Researcher: The target is a type II toxin-antitoxin system MqsA family antitoxin.

Target sequence: MKCVICKNGETKPGRATVTLERQETTLVIKNVPAEVCANCGEEYVDEKAASRLLKTAEEVAQRGVQVDVRSYEAA

Starting minibinder: SEAMKRMMESFEEFLDIAADFAGGKSKEAERLLREAKEFLKEAKENGMSEEDFREEMMFYTTRILKALQNQ

Backbone model:
Amino acid sequence: MKCVICKNGETKPGRATVTLERQETTLVIKNVPAEVCANCGEEYVDEKAASRLLKTAEEVAQRGVQVDVRSYEAA
Amino acid sequence: SEAMKRMMESFEEFLDIAADFAGGKSKEAERLLREAKEFLKEAKENGMSEEDFREEMMFYTTRILKALQNQ
Repeated sequence: MKCVICKNGETKPGRATVTLERQETTLVIKNVPAEVCANCGEEYVDEKAASRLLKTAEEVAQRGVQVDVRSYEAA
Repeated sequence: SEAMKRMMESFEEFLDIAADFAGGKSKEAERLLREAKEFLKEAKENGMSEEDFREEMMFYTTRILKALQNQ
């Protein structure tokens, strides 16, 4: 995919770590599938994965967990 | 097209989830969500190529997620 931020590079398959805070909870999700721009390094997570990350953070926060670190595939 | 319809539905679901997550706490996230919703409305009414829609969708998805990380 052509990078939509720098408009000078092509994205390649990669992985990203996404940290989300919801209420009292910090959720760190490792190994999230992403497209990474070879020129500028911008990381693109698709809307389905992004939805899943946000839903997970809400669920963890509802359980009252303070810190949760997990891998995207393990969830 | 059915592929386009599915992408629009998936993106709209993301925008709904993101709006609830933001809860009005981030001005940047709220601005981006407003812009993304207008983009989606324009795409539905005026038509857009699947490729162009995917690029704009990925732009907004990425920007919104980053704004939510910074709140």

Modeller: All the structures and binding effects here come from computation, not from measurement.

Researcher: The first trial puts p.Leu68Ile/p.Gln69His into the binder. What happens?

Modeller: The design is less likely to bind, by the model. Ile68 keeps leucine's contact with target Leu54. His69 rests against target Thr19 but loses glutamine's hydrogen bond to that residue's backbone and its contact with target Val18. The missing bond may be the cost, though the two mutations aren't separated.

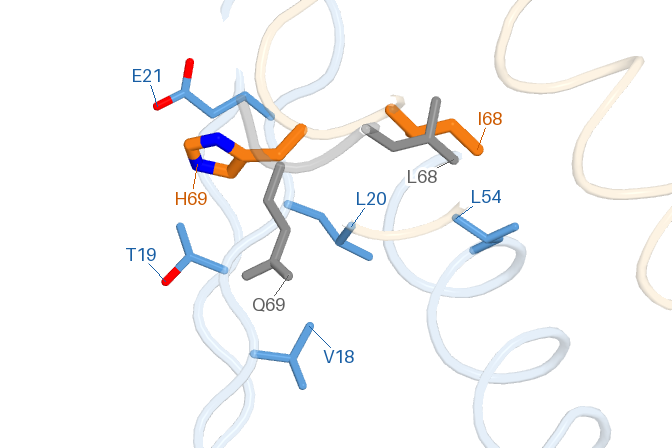
The p.Leu68Ile/p.Gln69His sites near target Val18, Thr19, Leu20, Glu21 and Leu54, with old side chains gray, new ones orange and target residues blue. These views use one predicted model apiece and draw its polar contacts as dashes; only those that persist from model to model count as bonds in the text.

Researcher: From the starting design again, what about p.Ser10Gly/p.Leu68Gln?

Modeller: Predicted binding becomes less likely. Binder Ser10 hydrogen-bonds to target Glu47 and touches Lys48, whereas glycine, with no side chain, only grazes Glu47. Polar Gln68 gives up the hydrophobic contact with target Leu54. Either loss could matter.

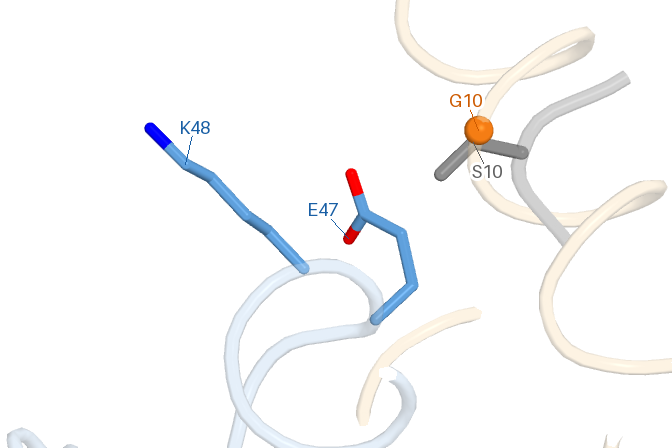
The p.Ser10Gly site beside target Glu47 and Lys48.

Researcher: And p.Phe14Ile/p.Thr61Asp?

Modeller: By the model, this design is far less likely to bind. It can't be placed reliably on the target, so its contacts are unknown. Originally, binder Phe14 covers target Glu47, Ala50 and Leu54, and binder Thr61 also meets Glu47. Isoleucine may leave a gap, and aspartate may repel the glutamate.

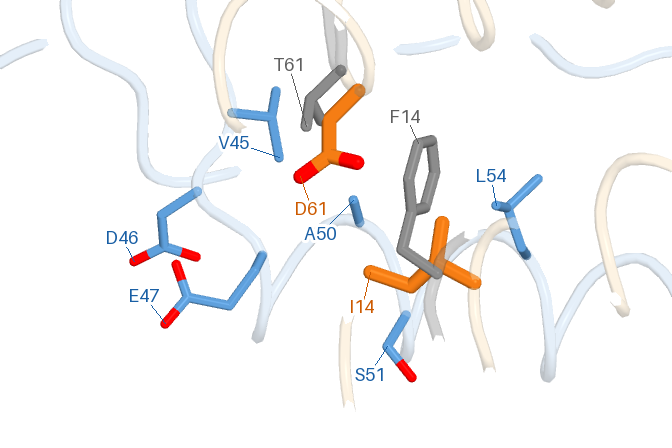
The p.Phe14Ile/p.Thr61Asp sites with target Asp46, Glu47, Ala50 and Leu54.

Researcher: How does p.Ile17Leu/p.Gln69Leu fare?

Modeller: It comes out less likely to bind in the model. Leu17 keeps target Ser51 and Lys55 but loses Leu54, as does binder Leu68. Leu69 lies against target Thr19 and Leu20, but its side chain cannot replace glutamine's hydrogen bond. Both shape and lost polarity may contribute.

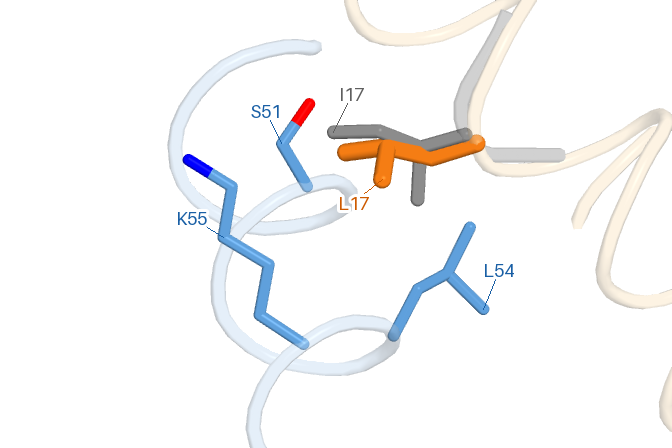
The p.Ile17Leu site with target Ser51, Leu54 and Lys55.

Researcher: What does p.Arg63Gln do alone?

Modeller: The predicted chance of binding is about the same, so the starting design stays. Arginine leans on target Ile5, which the shorter glutamine scarcely reaches. That contact seems dispensable.

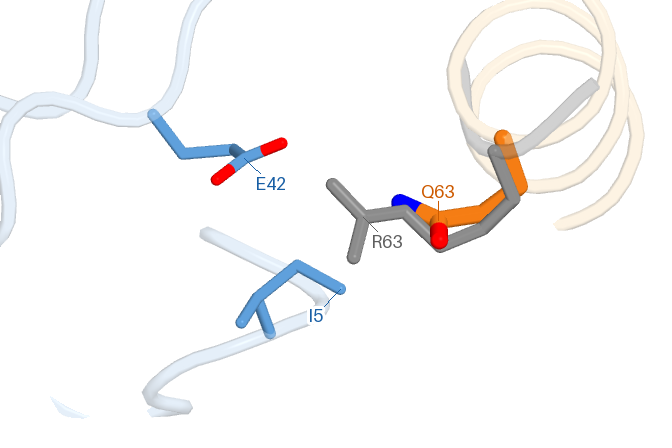
The p.Arg63Gln site near target Ile5 and Glu42.

Researcher: And the pair p.Phe59Tyr/p.Arg63Gln?

Modeller: The model finds it about as likely to bind, and it isn't kept. Tyr59 covers target Val4 and Ile5 as phenylalanine does, while Gln63 brushes target Ile5 and Glu42. Binder Thr62 gains a hydrogen bond to the backbone of target Val45, but contacts with target Val18 and Leu20 drop away.

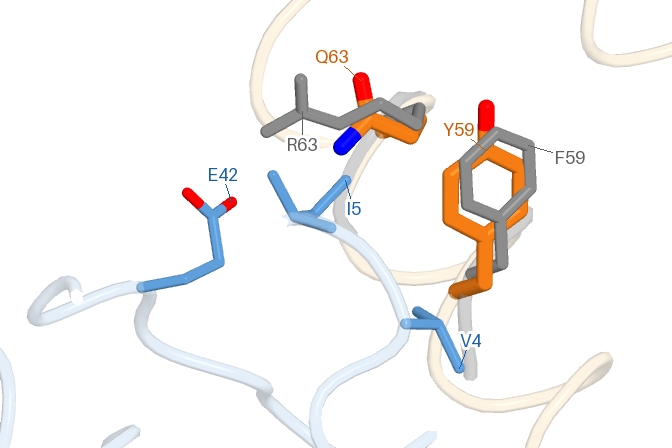
The p.Phe59Tyr/p.Arg63Gln sites with target Val4, Ile5 and Glu42.

Researcher: What comes of p.Phe21Tyr?

Modeller: The design is more likely to bind, by the model, and becomes the running best. Either ring sits against target Arg22, Leu54 and Ala57, and the binder backbone here hydrogen-bonds to Arg22 in both. Tyr21 leaves target Leu20, which binder Gln69 now touches instead of target Val18. Binder Met58 and Leu65 also reach target Val45 and Leu54, respectively. The added hydroxyl may suit this partly polar patch, but it shows no hydrogen bond of its own, so the cause is uncertain.

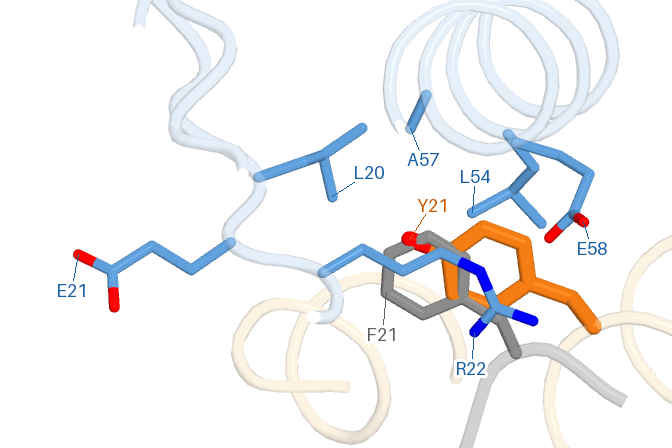
The p.Phe21Tyr site among target Leu20, Arg22, Leu54, Ala57 and Glu58.

Researcher: With Tyr21 carried forward, what about p.Ala18Ser?

Modeller: The modelled likelihood of binding hardly moves, and alanine stays. Both small side chains only skim target Leu54, so the position probably contributes little directly.

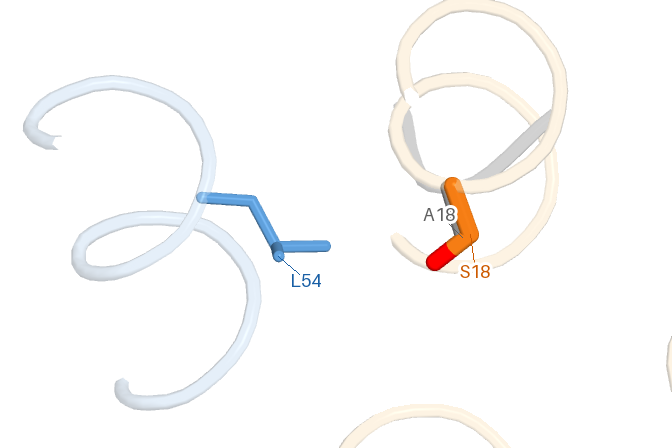
The p.Ala18Ser site near target Leu54.

Researcher: What if the running best takes only p.Phe59Tyr?

Modeller: Binding is predicted to be about as likely, so the mutation isn't kept. Both rings lie on target Val4 and Ile5, and the hydroxyl adds no contact.

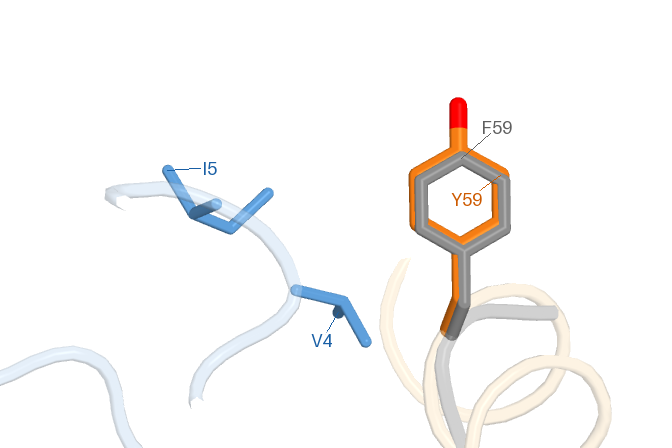
The p.Phe59Tyr site beside target Val4 and Ile5.

Researcher: How about p.Phe59Leu/p.Asn70Phe?

Modeller: The model sees no real change in the chance of binding, and neither is retained. The smaller Leu59 holds target Val4 but loses Ile5. Phe70 settles against target Glu21, which asparagine hardly reaches. These changes could cancel, or each could matter little.

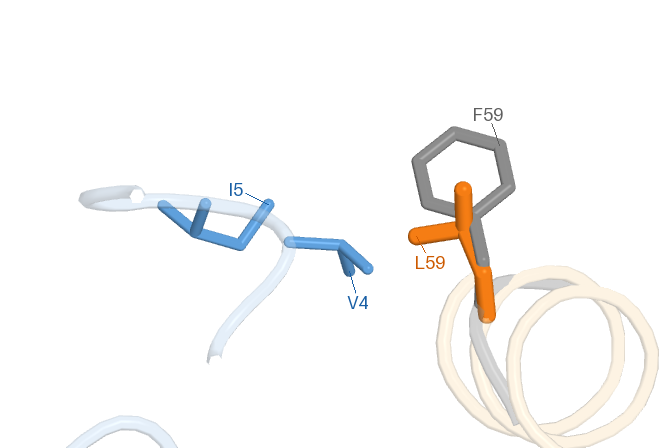
The p.Phe59Leu site with target Val4 and Ile5.

Researcher: What is the result of p.Glu55Lys/p.Leu68Met?

Modeller: That pair makes binding less likely, by the model. Met68 still meets target Leu54, but Lys55 largely loses glutamate's contact with target Met1. The backbone hydrogen bond between binder Gln71 and target Glu21 also goes. A positive charge may be unwelcome near the target's amino terminus and Lys2, or flexible methionine may fit less well than leucine.

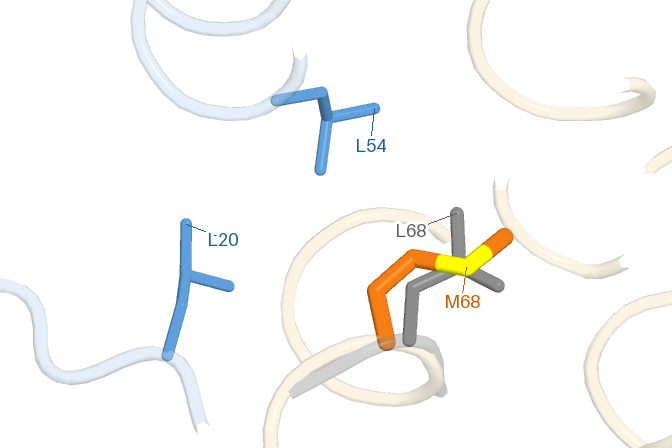
The p.Leu68Met site near target Leu20 and Leu54.

Researcher: And p.Phe11Val?

Modeller: It is about equally likely to bind in the model, so the running best stands. Valine makes fuller contact with target Glu47 than phenylalanine does, and binder Phe14 gains target Ser51. However, binder Met57 loses Glu47 and binder Phe59 loses target Ile5. The contacts seem simply to be redistributed.

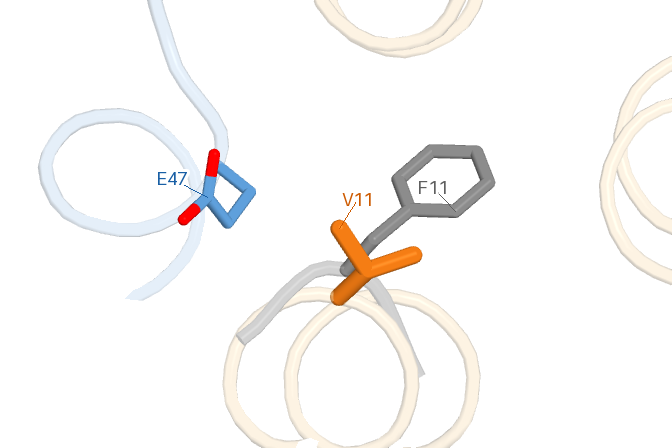
The p.Phe11Val site beside target Glu47.

Researcher: What happens with p.Tyr21Phe/p.Leu65Ile?

Modeller: The model rates it less likely to bind. Phe21 keeps tyrosine's partners, and Ile65 touches target Ala50 as well as Leu54. Yet binder Gln69 and Gln71 lose their backbone hydrogen bonds with target Glu21. Undoing the earlier tyrosine gain is a plausible cause, though beta-branched isoleucine could also disturb the helix.

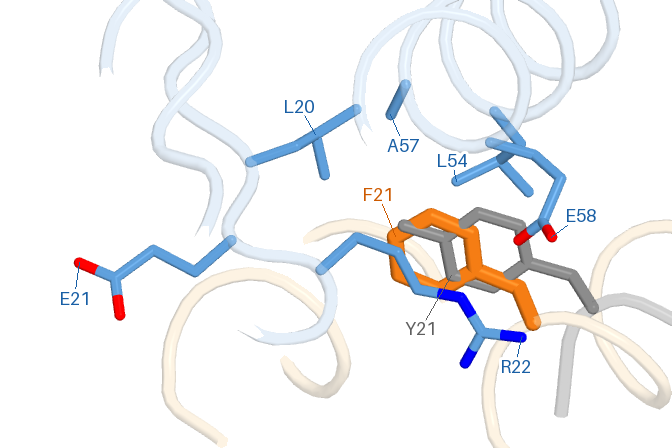
The p.Tyr21Phe site with target Glu21, Arg22, Leu54 and Ala57.

Researcher: How does p.Ile17Phe compare?

Modeller: Its predicted likelihood of binding is roughly level, and isoleucine stays. The ring keeps target Leu54 and Lys55 but loses Ser51, which binder Phe14 picks up. The salt bridge from binder Glu13 to target Lys55 disappears, perhaps offset by a hydrogen bond from binder Thr62 to the backbone of target Val45.

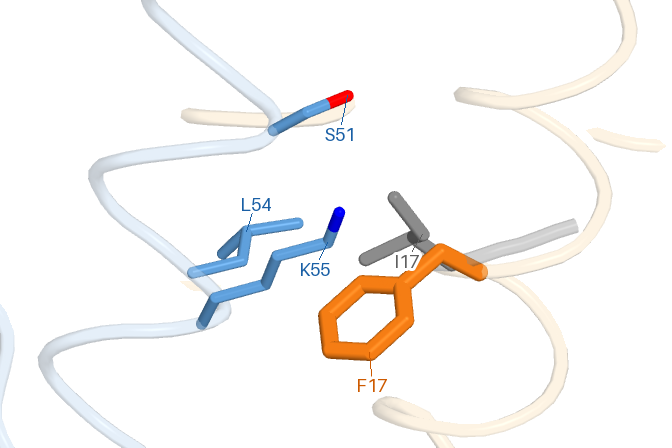
The p.Ile17Phe site with target Ser51, Leu54 and Lys55.

Researcher: What about p.Phe59Tyr/p.Arg63Gln on the running best?

Modeller: By the model, the design is more likely to bind, and both mutations are carried forward. Tyr59 stays on target Val4 and Ile5. Arg63 forms a salt bridge with target Glu42 in this background, while Gln63 only brushes that residue and Ile5. The gains lie nearby: binder Glu55 hydrogen-bonds to the backbone of target Lys2, binder Met58 reaches target Glu35, and binder Thr61 meets target Asp46.

The binder's third helix may be seating better. Since this pair is neutral with Phe21, and Tyr59 alone is neutral with Tyr21, the benefit seems to depend on the combination.

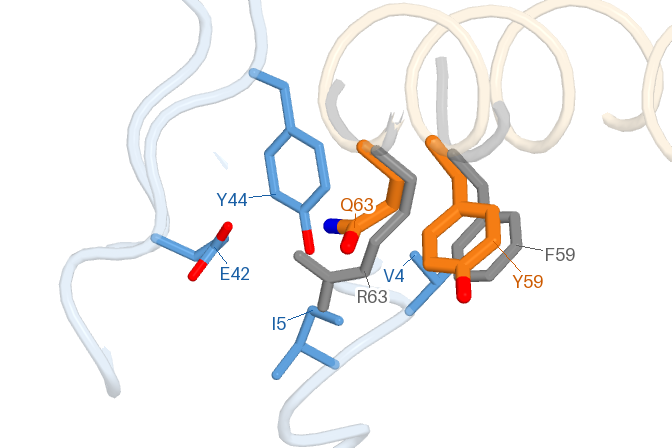
The p.Phe59Tyr/p.Arg63Gln sites with target Val4, Ile5, Glu42 and Tyr44.

Researcher: From there, what does p.Tyr21Phe/p.Thr62Ser do?

Modeller: Binding becomes less likely in the prediction. Phe21 keeps tyrosine's contacts and adds target Leu20. Ser62 remains against target Tyr44 but trades threonine's hydrogen bond to the Val45 backbone for bonds to target Glu42 and the Glu43 backbone. Binder Glu55 also lets go of target Met1 and Lys2. Serine may shift the helix, but its effect can't be separated from the loss of tyrosine.

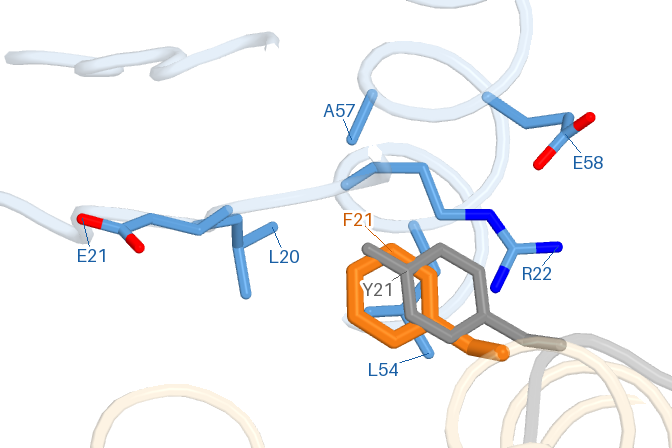
The p.Tyr21Phe site among target Leu20, Arg22, Leu54 and Ala57.

Researcher: And p.Phe11Tyr/p.Gln69Phe?

Modeller: This design is far less likely to bind, by the model. Phe69 lies against target Val18 and Leu20 but loses glutamine's hydrogen bonds to the target backbone at Thr19 and Glu21. Tyr11 makes closer contact with target Glu47, which binder Met57 loses. The missing bonds are a plausible cause, as position 11 tolerates valine, though the larger tyrosine may also interfere.

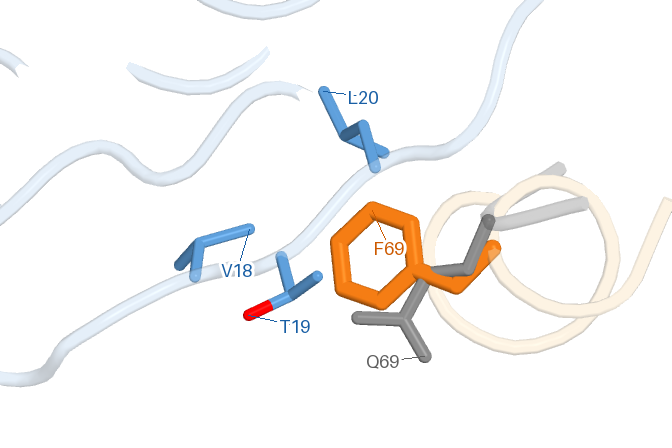
The p.Gln69Phe site beside target Val18, Thr19 and Leu20.

Researcher: Which design is best overall?

Modeller: The one carrying p.Phe21Tyr/p.Phe59Tyr/p.Arg63Gln. By the model, it is far more likely to bind than the start, and its interface is predicted with confidence.

Final sequence: SEAMKRMMESFEEFLDIAADYAGGKSKEAERLLREAKEFLKEAKENGMSEEDFREEMMYYTTQILKALQNQ

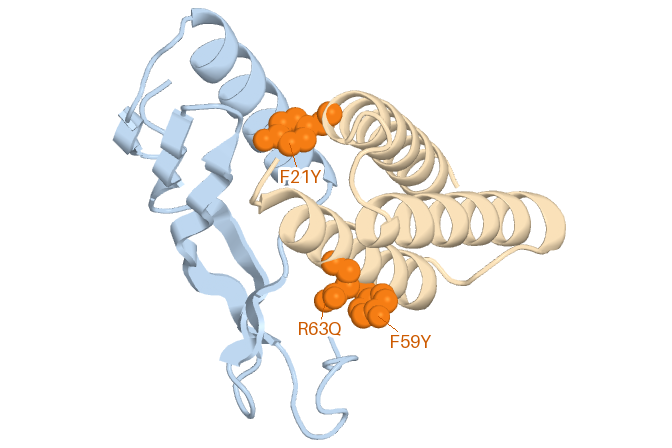
The whole final complex, with the target pale blue, the binder pale orange and the side chains from p.Phe21Tyr/p.Phe59Tyr/p.Arg63Gln as orange spheres.

Researcher: So what does this target want from a binder?

Modeller: The predictions favor hydrophobic cover around target Leu54, supplied by binder Phe14, Ile17 and Tyr21 on the first helix and Leu65 and Leu68 on the third. Tyrosine at 21 is the only mutation that helps alone, and position 17 also accepts phenylalanine. Over target Val4 and Ile5, binder position 59 tolerates several bulky side chains, with tyrosine doing best alongside Gln63 and Tyr21.

Around that core, they favor polar groups with partners. Binder Gln69 bonds to the target backbone at Thr19 and Glu21, binder Thr62 at Val45, and binder Glu55 at Lys2. Binder Glu13 and Lys66 form salt bridges with target Lys55 and Glu42, respectively, though neither is varied.

The cautions all come from paired mutations, so individual blame is uncertain. The predictions argue most strongly against shrinking binder Phe14 while putting an acid at 61, and repeatedly against replacing binder Gln69 or Leu68, or returning Tyr21 to phenylalanine. Designs with glycine at 10 or lysine at 55 are also disfavored.